# Nanobody variants against a TIGR02301 family protein

The target was a TIGR02301 family protein from Hyphomicrobiales: MTRANRLRYVFAAALCLAVTTPATAQTVQPPYEARLIRLSEIVGSVHYLRTLCLKTDEGWRTKMQALIDLEATDPERRARFVAAFNKGYRSFASVHRKCNTVAIEAEELYRKQGLELASEIIARYGN

The starting nanobody, numbered sequentially along its chain, was: QVQLVESGGGLVQAGGSLRLSCAASGSVSGFLVMGWYRQAPGKQREVVATSFDDGGTDYADSVKGRFTISRDNDKNTVDLQMNNLKPEDTADYYCRAVEIGRSLFDDDYWGQGTQVTVSS

Co-folded model of the target and the binder:
Amino acid sequence: MTRANRLRYVFAAALCLAVTTPATAQTVQPPYEARLIRLSEIVGSVHYLRTLCLKTDEGWRTKMQALIDLEATDPERRARFVAAFNKGYRSFASVHRKCNTVAIEAEELYRKQGLELASEIIARYGN
Amino acid sequence: QVQLVESGGGLVQAGGSLRLSCAASGSVSGFLVMGWYRQAPGKQREVVATSFDDGGTDYADSVKGRFTISRDNDKNTVDLQMNNLKPEDTADYYCRAVEIGRSLFDDDYWGQGTQVTVSS
């Protein structure tokens, strides 16, 4: 039985936990939160590689950003997704300095991984 | 909204020097990457030099040792010092910048371009 952990569910569970723990109350994250963070990171990395290699079509990024944006209505969650995007961009910029064969192959690999991850999120946790 | 404005292009004889400057206008949170690109007549646009927010830089092989990129985060400018210019450096030069952390959608900006012509 998968709790999709809708925002209302997480928010209610966090309020209830304050009574039973010695630490401050912890929020319950949706089961797909780690995947959305990873997707945001992949989107940043692939965006950098496409920038490096002067790829001009934006269709894949638009689809990825639309999915992430649906989940980024809360300012704190949006900040985490933006931070993951920037981390992916910076980490790939530190390694991939030229559009060579390695950078081209990395773009293809991570673009496909991002699409697969987005499809998994939609299929398992979407309606 | 960020706008990028290039300046410093012009006509120069081979062996000469030019300094390009790119100034960001508007509200900015800073940039992950700022860089210079160029497009010669009949050719695809190519990266010339990139400045990363960790202080790192990278150059196209054809300009290494001749061109130097530098940025000023206080003024939100990125400059390209071009020395020992060659006729094959003739192109429209474009500034590009990727903005830090405001939104997943506000990440990538281009300038209008500045022409560099190197006569033999």

All structures and binding outcomes here are computed predictions, with no measured affinities behind them.

## G56P and F105L

With G56P in CDR2 and F105L in CDR3, computed binding went down from the starting design, which remained the incumbent. G56 had only grazed the target's R97, while F105 had rested against its Q65 and D69. The variant could not be placed with confidence. Proline restricts a backbone that glycine leaves free, but the two replacements could not be judged separately.

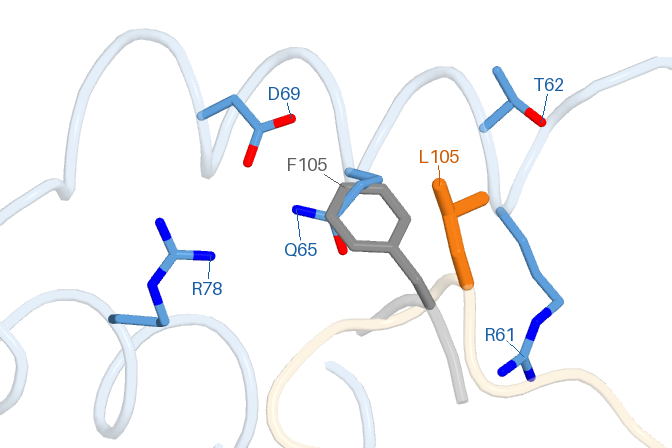
F105L near target R61, T62, Q65, D69 and R78, with the old side chain in gray, the new one in orange and target residues in blue. Dashes in these pictures mark polar contacts in a single prediction; the text follows the consensus of the predictions, so the two can differ.

## D53N and D58I

The CDR2 pair D53N and D58I was inferior by the score and was dropped. D53 had formed a salt bridge with target R90, and D58 had lain against target R97 and K98, pairing with the lysine. No reliable pose emerged, plausibly because both replacements withdrew negative charge from a loop facing basic residues.

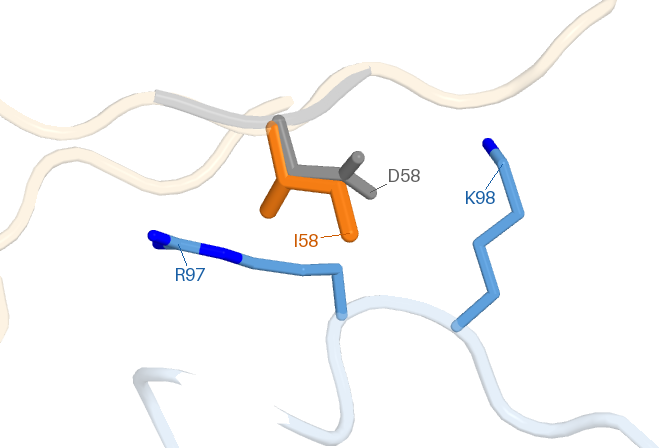
D58I laid onto the earlier pose, beside target R97 and K98.

## D58N

D58N alone also made the modelled interface deteriorate, so the incumbent stood. Asparagine is about the size of aspartate and can hydrogen-bond, but cannot form the salt bridge with target K98. The docking again became uncertain, suggesting that this version of CDR2 depended on the charge.

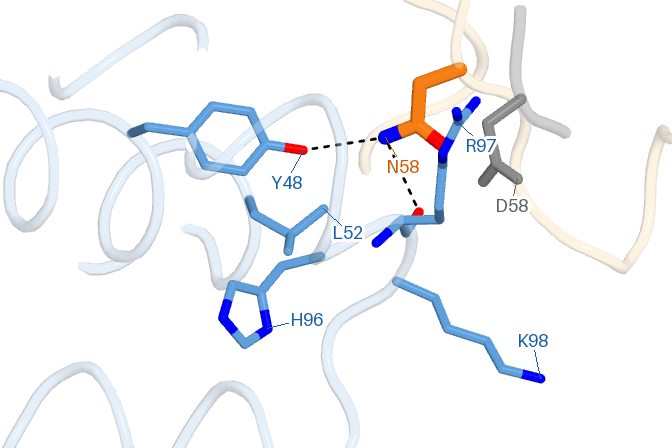
D58N with target Y48, L52, H96, R97 and K98.

## Y59F and G101N

Computed binding fell with Y59F in CDR2 and G101N in CDR3, and neither was kept. Y59 had hydrogen-bonded to target K98 through its backbone, which phenylalanine could in principle do too. G101 had only brushed target V82 and N86. With no dependable pose for the variant, the contacts did not explain the loss.

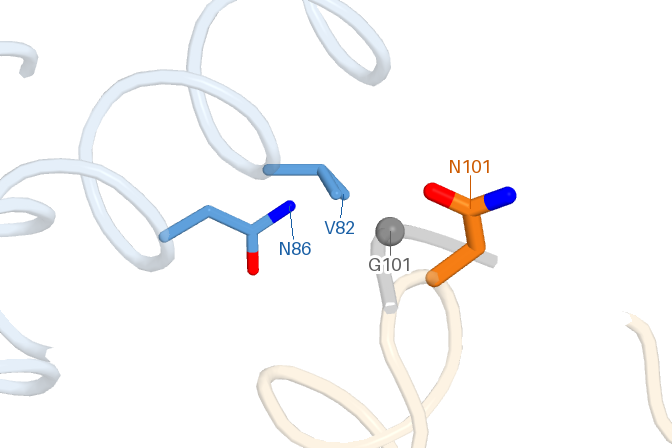
G101N beside target V82 and N86.

## G101S and F105L

The CDR3 replacements G101S and F105L improved the modelled interface greatly, and this variant became the incumbent. Where glycine had hardly reached the target, S101 packed against its F85 and made a backbone hydrogen bond to its N86. L105 gave up the phenylalanine's contacts with target Q65 and D69 and found no stable substitute. In the framework, W110 gained packing on target L54, while D61 lost its salt bridge with target K98.

A small residue seating the loop against the helix bearing F85 and N86 would be a reasonable explanation, although serine was never tested alone.

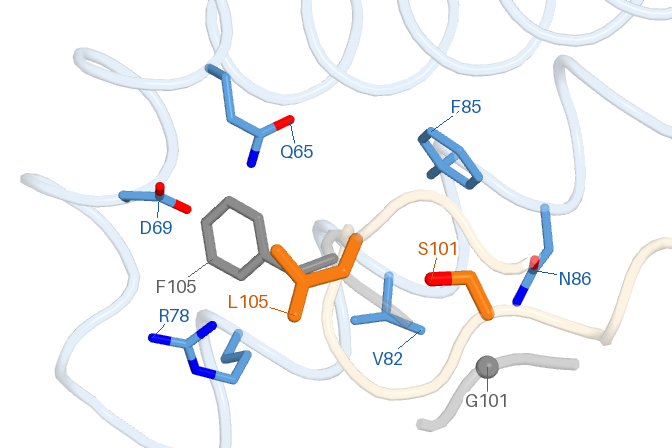
G101S and F105L among target Q65, D69, R78, V82, F85 and N86.

## V28I and D58N

Combining V28I in CDR1 with D58N sent computed binding sharply down, and the incumbent was retained. V28 had made no lasting contact, whereas D58 had still been paired with target K98. The variant had no trustworthy pose. Given the earlier result for D58N alone, the missing charge was the likelier cause.

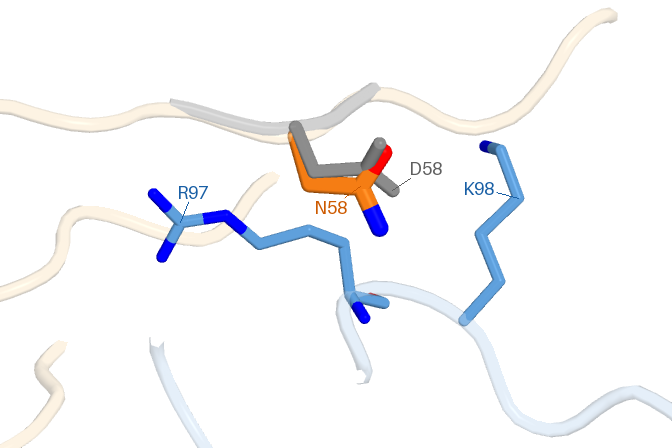
D58N superimposed on the earlier pose, with target R97 and K98.

## G30S, D58I and D106I

The variant carrying G30S, D58I and D106I was far inferior by the score and was discarded. Neither G30 in CDR1 nor D106 in CDR3 had engaged the target consistently, so the only established interactions directly at stake were those of D58 with target R97 and K98. The placement was again uncertain, leaving the effect of a hydrophobic residue at 106 unresolved.

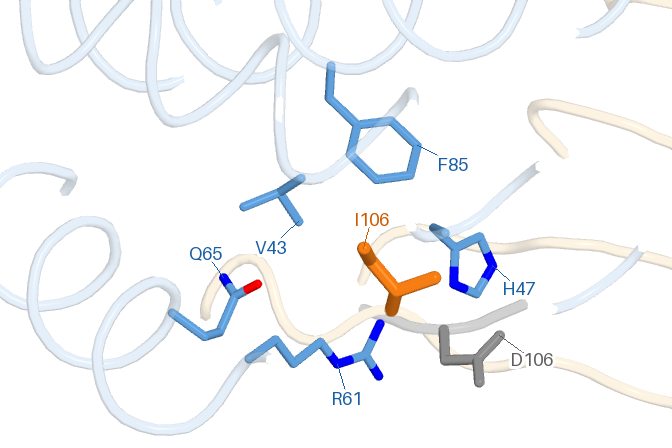
D106I with target V43, H47, R61, Q65 and F85.

## G30N, D58N and D106V

The modelled interface deteriorated markedly with G30N, D58N and D106V, which left the incumbent in place. The same two positions without steady contacts changed alongside the aspartate that bridged to target K98, and no convincing complex resulted. So far, every variant that removed this acid had lost its defined pose.

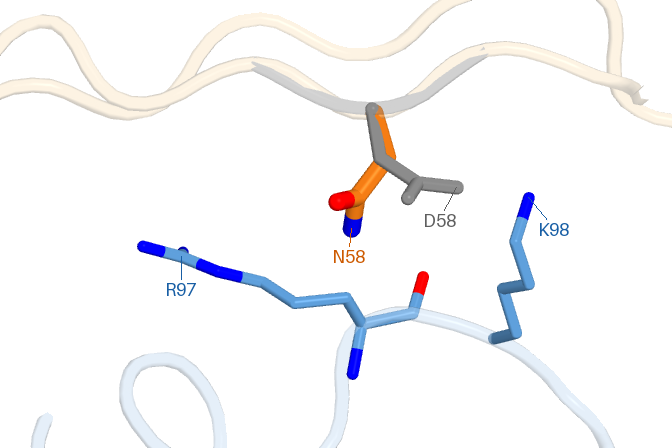
D58N placed on the earlier pose, next to target R97 and K98.

## G56E, D58N and D106V

With G56E, D58N and D106V, computed binding went up, and all three passed into a new incumbent. The pose shifted. E56 lay along target R97 and formed a salt bridge with it, where glycine had scarcely touched. N58 still packed against target K98, without the ionic pairing. V106, unlike the aspartate before it, settled against target F85 and Y89, and its backbone hydrogen-bonded to target R61 and N86.

The rest of CDR3 gained contacts too: I100 packed on target R90, and the backbones of L104 and L105 bonded to target N86 and R61, respectively. In exchange, V33 left target Y89, and F52 left target Y48 and A93.

This variant differed from the previous one only in having G56E instead of G30N. I would infer that glutamate restored the negative charge CDR2 needed, making D58 dispensable, though the absence of G30N may also have mattered.

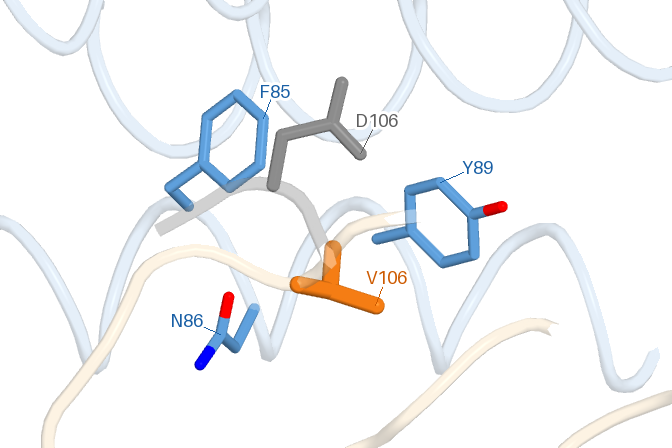
D106V with target F85, N86 and Y89, the old binder laid onto the new pose.

## Y59D and L104N

Y59D in CDR2 together with L104N in CDR3 proved superior by the score and became the incumbent. Y59 had by then been only marginally in contact with target K98, and D59 had no consistent partner. N104 preserved the leucine's backbone hydrogen bond to target N86, while neighboring S103 gained one to target R78. Asparagine is well suited to turns and may have favored this loop conformation, but the pair did not reveal which replacement mattered.

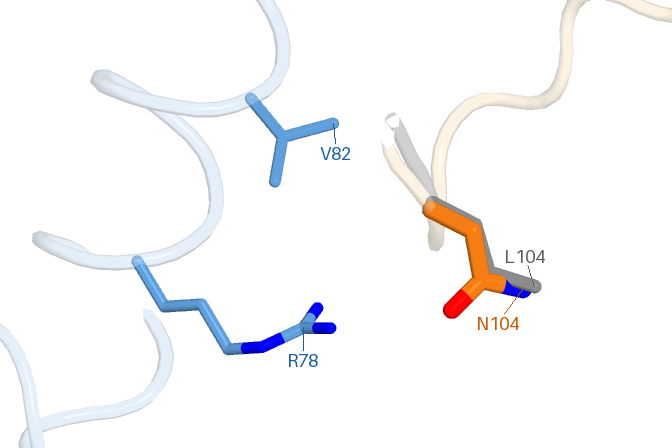
L104N near target R78 and V82.

## I100V

I100V in CDR3 left computed binding essentially unchanged, and the incumbent kept its isoleucine. Both side chains packed against target R90. Valine is also branched and hydrophobic, so the extra carbon of isoleucine apparently contributed little.

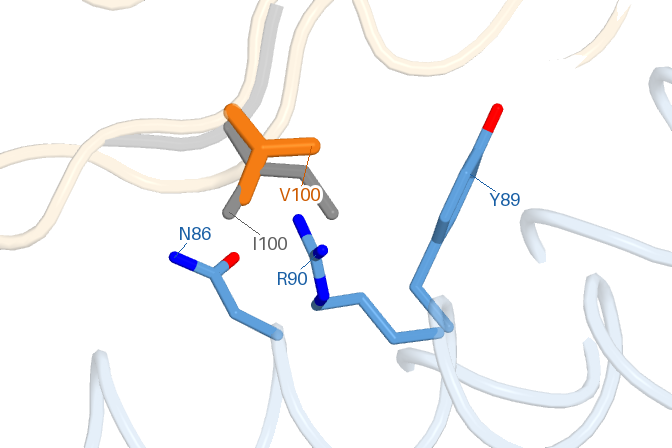
I100V beside target N86, Y89 and R90.

## V33E

The single CDR1 replacement V33E improved the modelled interface and was carried forward. Valine had made no steady contact in this pose, and glutamate only just reached target Y48. Meanwhile, the binder's E56 lost its packing on target R97 but kept the salt bridge. These small changes did not explain the gain, although added negative charge may have suited the target's basic surface.

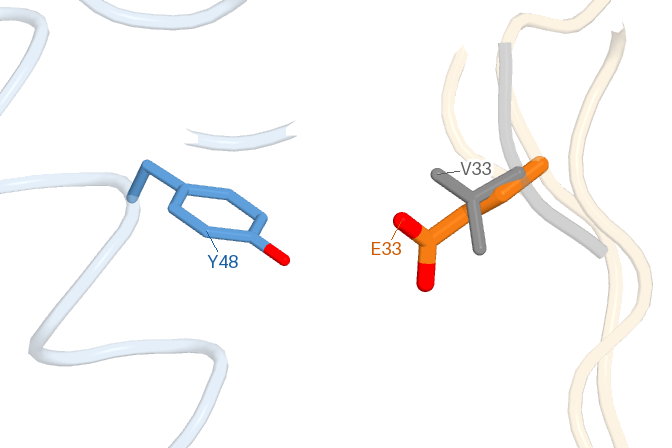
V33E beside target Y48.

## D53E and V106L

Lengthening two side chains, with D53E in CDR2 and V106L in CDR3, drove computed binding far down, and the variant was rejected. E53 maintained the salt bridge with target R90. L106 kept the backbone bonds to target R61 and N86 and the packing on Y89, but exchanged F85 for N86 and R90. The binder's I100 also lost its contact with R90. Leucine may have fitted the aromatic patch poorly and crowded I100, though a cost from the longer acid could not be excluded.

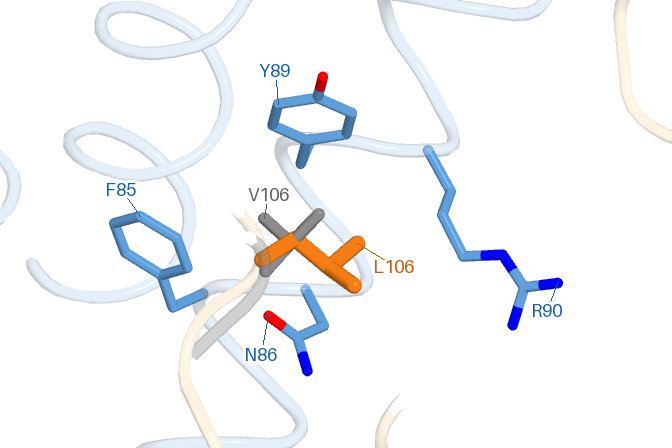
V106L among target F85, N86, Y89 and R90.

## N104L

Restoring leucine through N104L was far inferior by the score, so asparagine stayed. L104 packed against target I68, F81 and V82, and its backbone bonded to target R61 instead of N86. The pose shifted, giving E33 a hydrogen bond to target Y89 and the binder's R96 packing on target T51. However, target R97 lost its packing with F52, its salt bridge with D54 and its backbone hydrogen bond with N58.

The new hydrophobic contacts seemed to come at the expense of CDR2's hold on R97. This isolated reversal also suggested that L104N had contributed to the earlier gain.

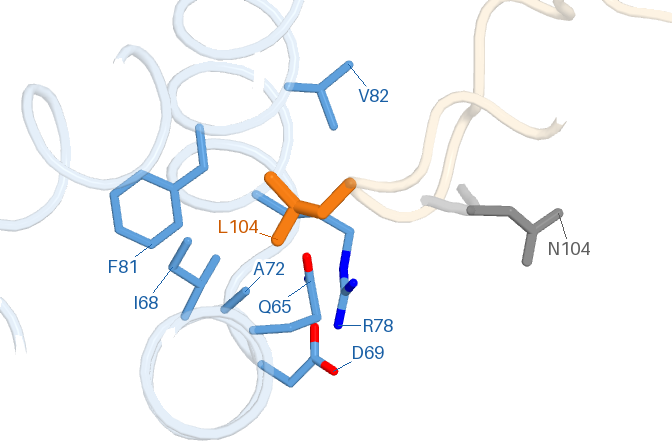
N104L with target Q65, I68, D69, A72, R78, F81 and V82, the old binder laid onto the new pose.

## R102L and V106T

The modelled interface deteriorated greatly with R102L and V106T in CDR3, and the incumbent held. Arginine and leucine at 102 both merely skimmed target V82. T106 retained the backbone bonds and the packing on target Y89, and added a hydrogen bond to N86, but lost F85. Threonine replaces one of valine's methyl groups with a hydroxyl, a poorer partner for a phenyl ring. The loss of F85 echoed V106L, although each had come with another replacement.

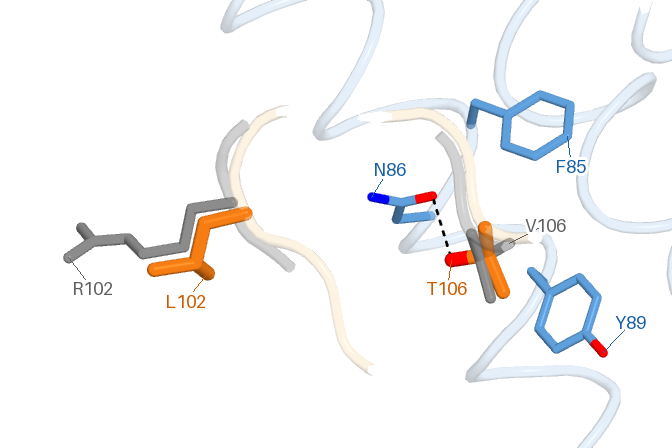
V106T and R102L, with target F85, N86 and Y89.

## N58I and D107S

N58I in CDR2 and D107S in CDR3 scored about level with the incumbent and were not adopted. I58 packed against target R97 and K98, giving up asparagine's hydrogen bond to the R97 backbone, and E56 regained packing on R97. S107 replaced aspartate's packing and salt bridge with target R61 by a hydrogen bond. Gains and losses may have offset each other. Isoleucine at 58, previously seen only in variants that docked unreliably, was tolerated in this background containing E56.

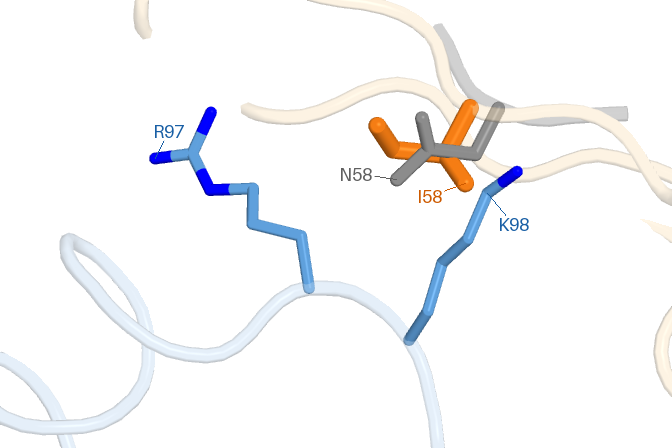
N58I beside target R97 and K98.

## The best design and what the target favored

The best design was the incumbent established by V33E, carrying V33E, G56E, D58N, Y59D, G101S, L104N, L105 from F105L, and D106V. Its modelled interface was confident, and its computed binding was far above that of the starting nanobody.

Its sequence was: QVQLVESGGGLVQAGGSLRLSCAASGSVSGFLEMGWYRQAPGKQREVVATSFDDGETNDADSVKGRFTISRDNDKNTVDLQMNNLKPEDTADYYCRAVEISRSNLVDDYWGQGTQVTVSS

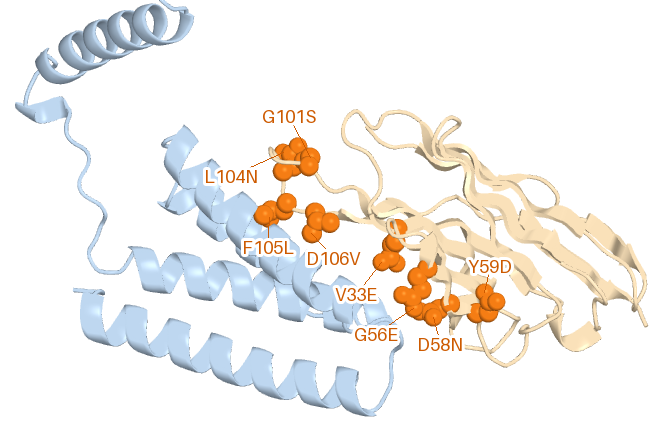
The whole final complex, with the target in pale blue, the binder in pale orange and side chains that differ from the start as orange spheres.

The predictions favored an acidic CDR2 facing the target's basic residues, with D53 paired to target R90 and both D54 and E56 to target R97. Position 58 accepted a neutral side chain only in designs that had E56. Glutamate at 33 was also favored, without an obvious partner.

Along the target's helices, they favored hydrophobic packing supported by backbone hydrogen bonds from CDR3 to target R61 and N86. Small S101 and polar N104 both bonded to N86, and D107 formed a salt bridge with R61. V106 sat against target F85 and Y89, with L32 and V98 also covering Y89, and either isoleucine or valine at 100 served against R90. L105, initially without a partner, ended up packed among target R61, M64, Q65, I68, V82 and F85. The framework aromatics Y37 and W110 covered target L54.

The predictions argued against removing the acid at 58 without supplying one nearby, and against leucine at 104 in the final pose. Less conclusively, they disfavored a larger or more polar residue than valine at 106.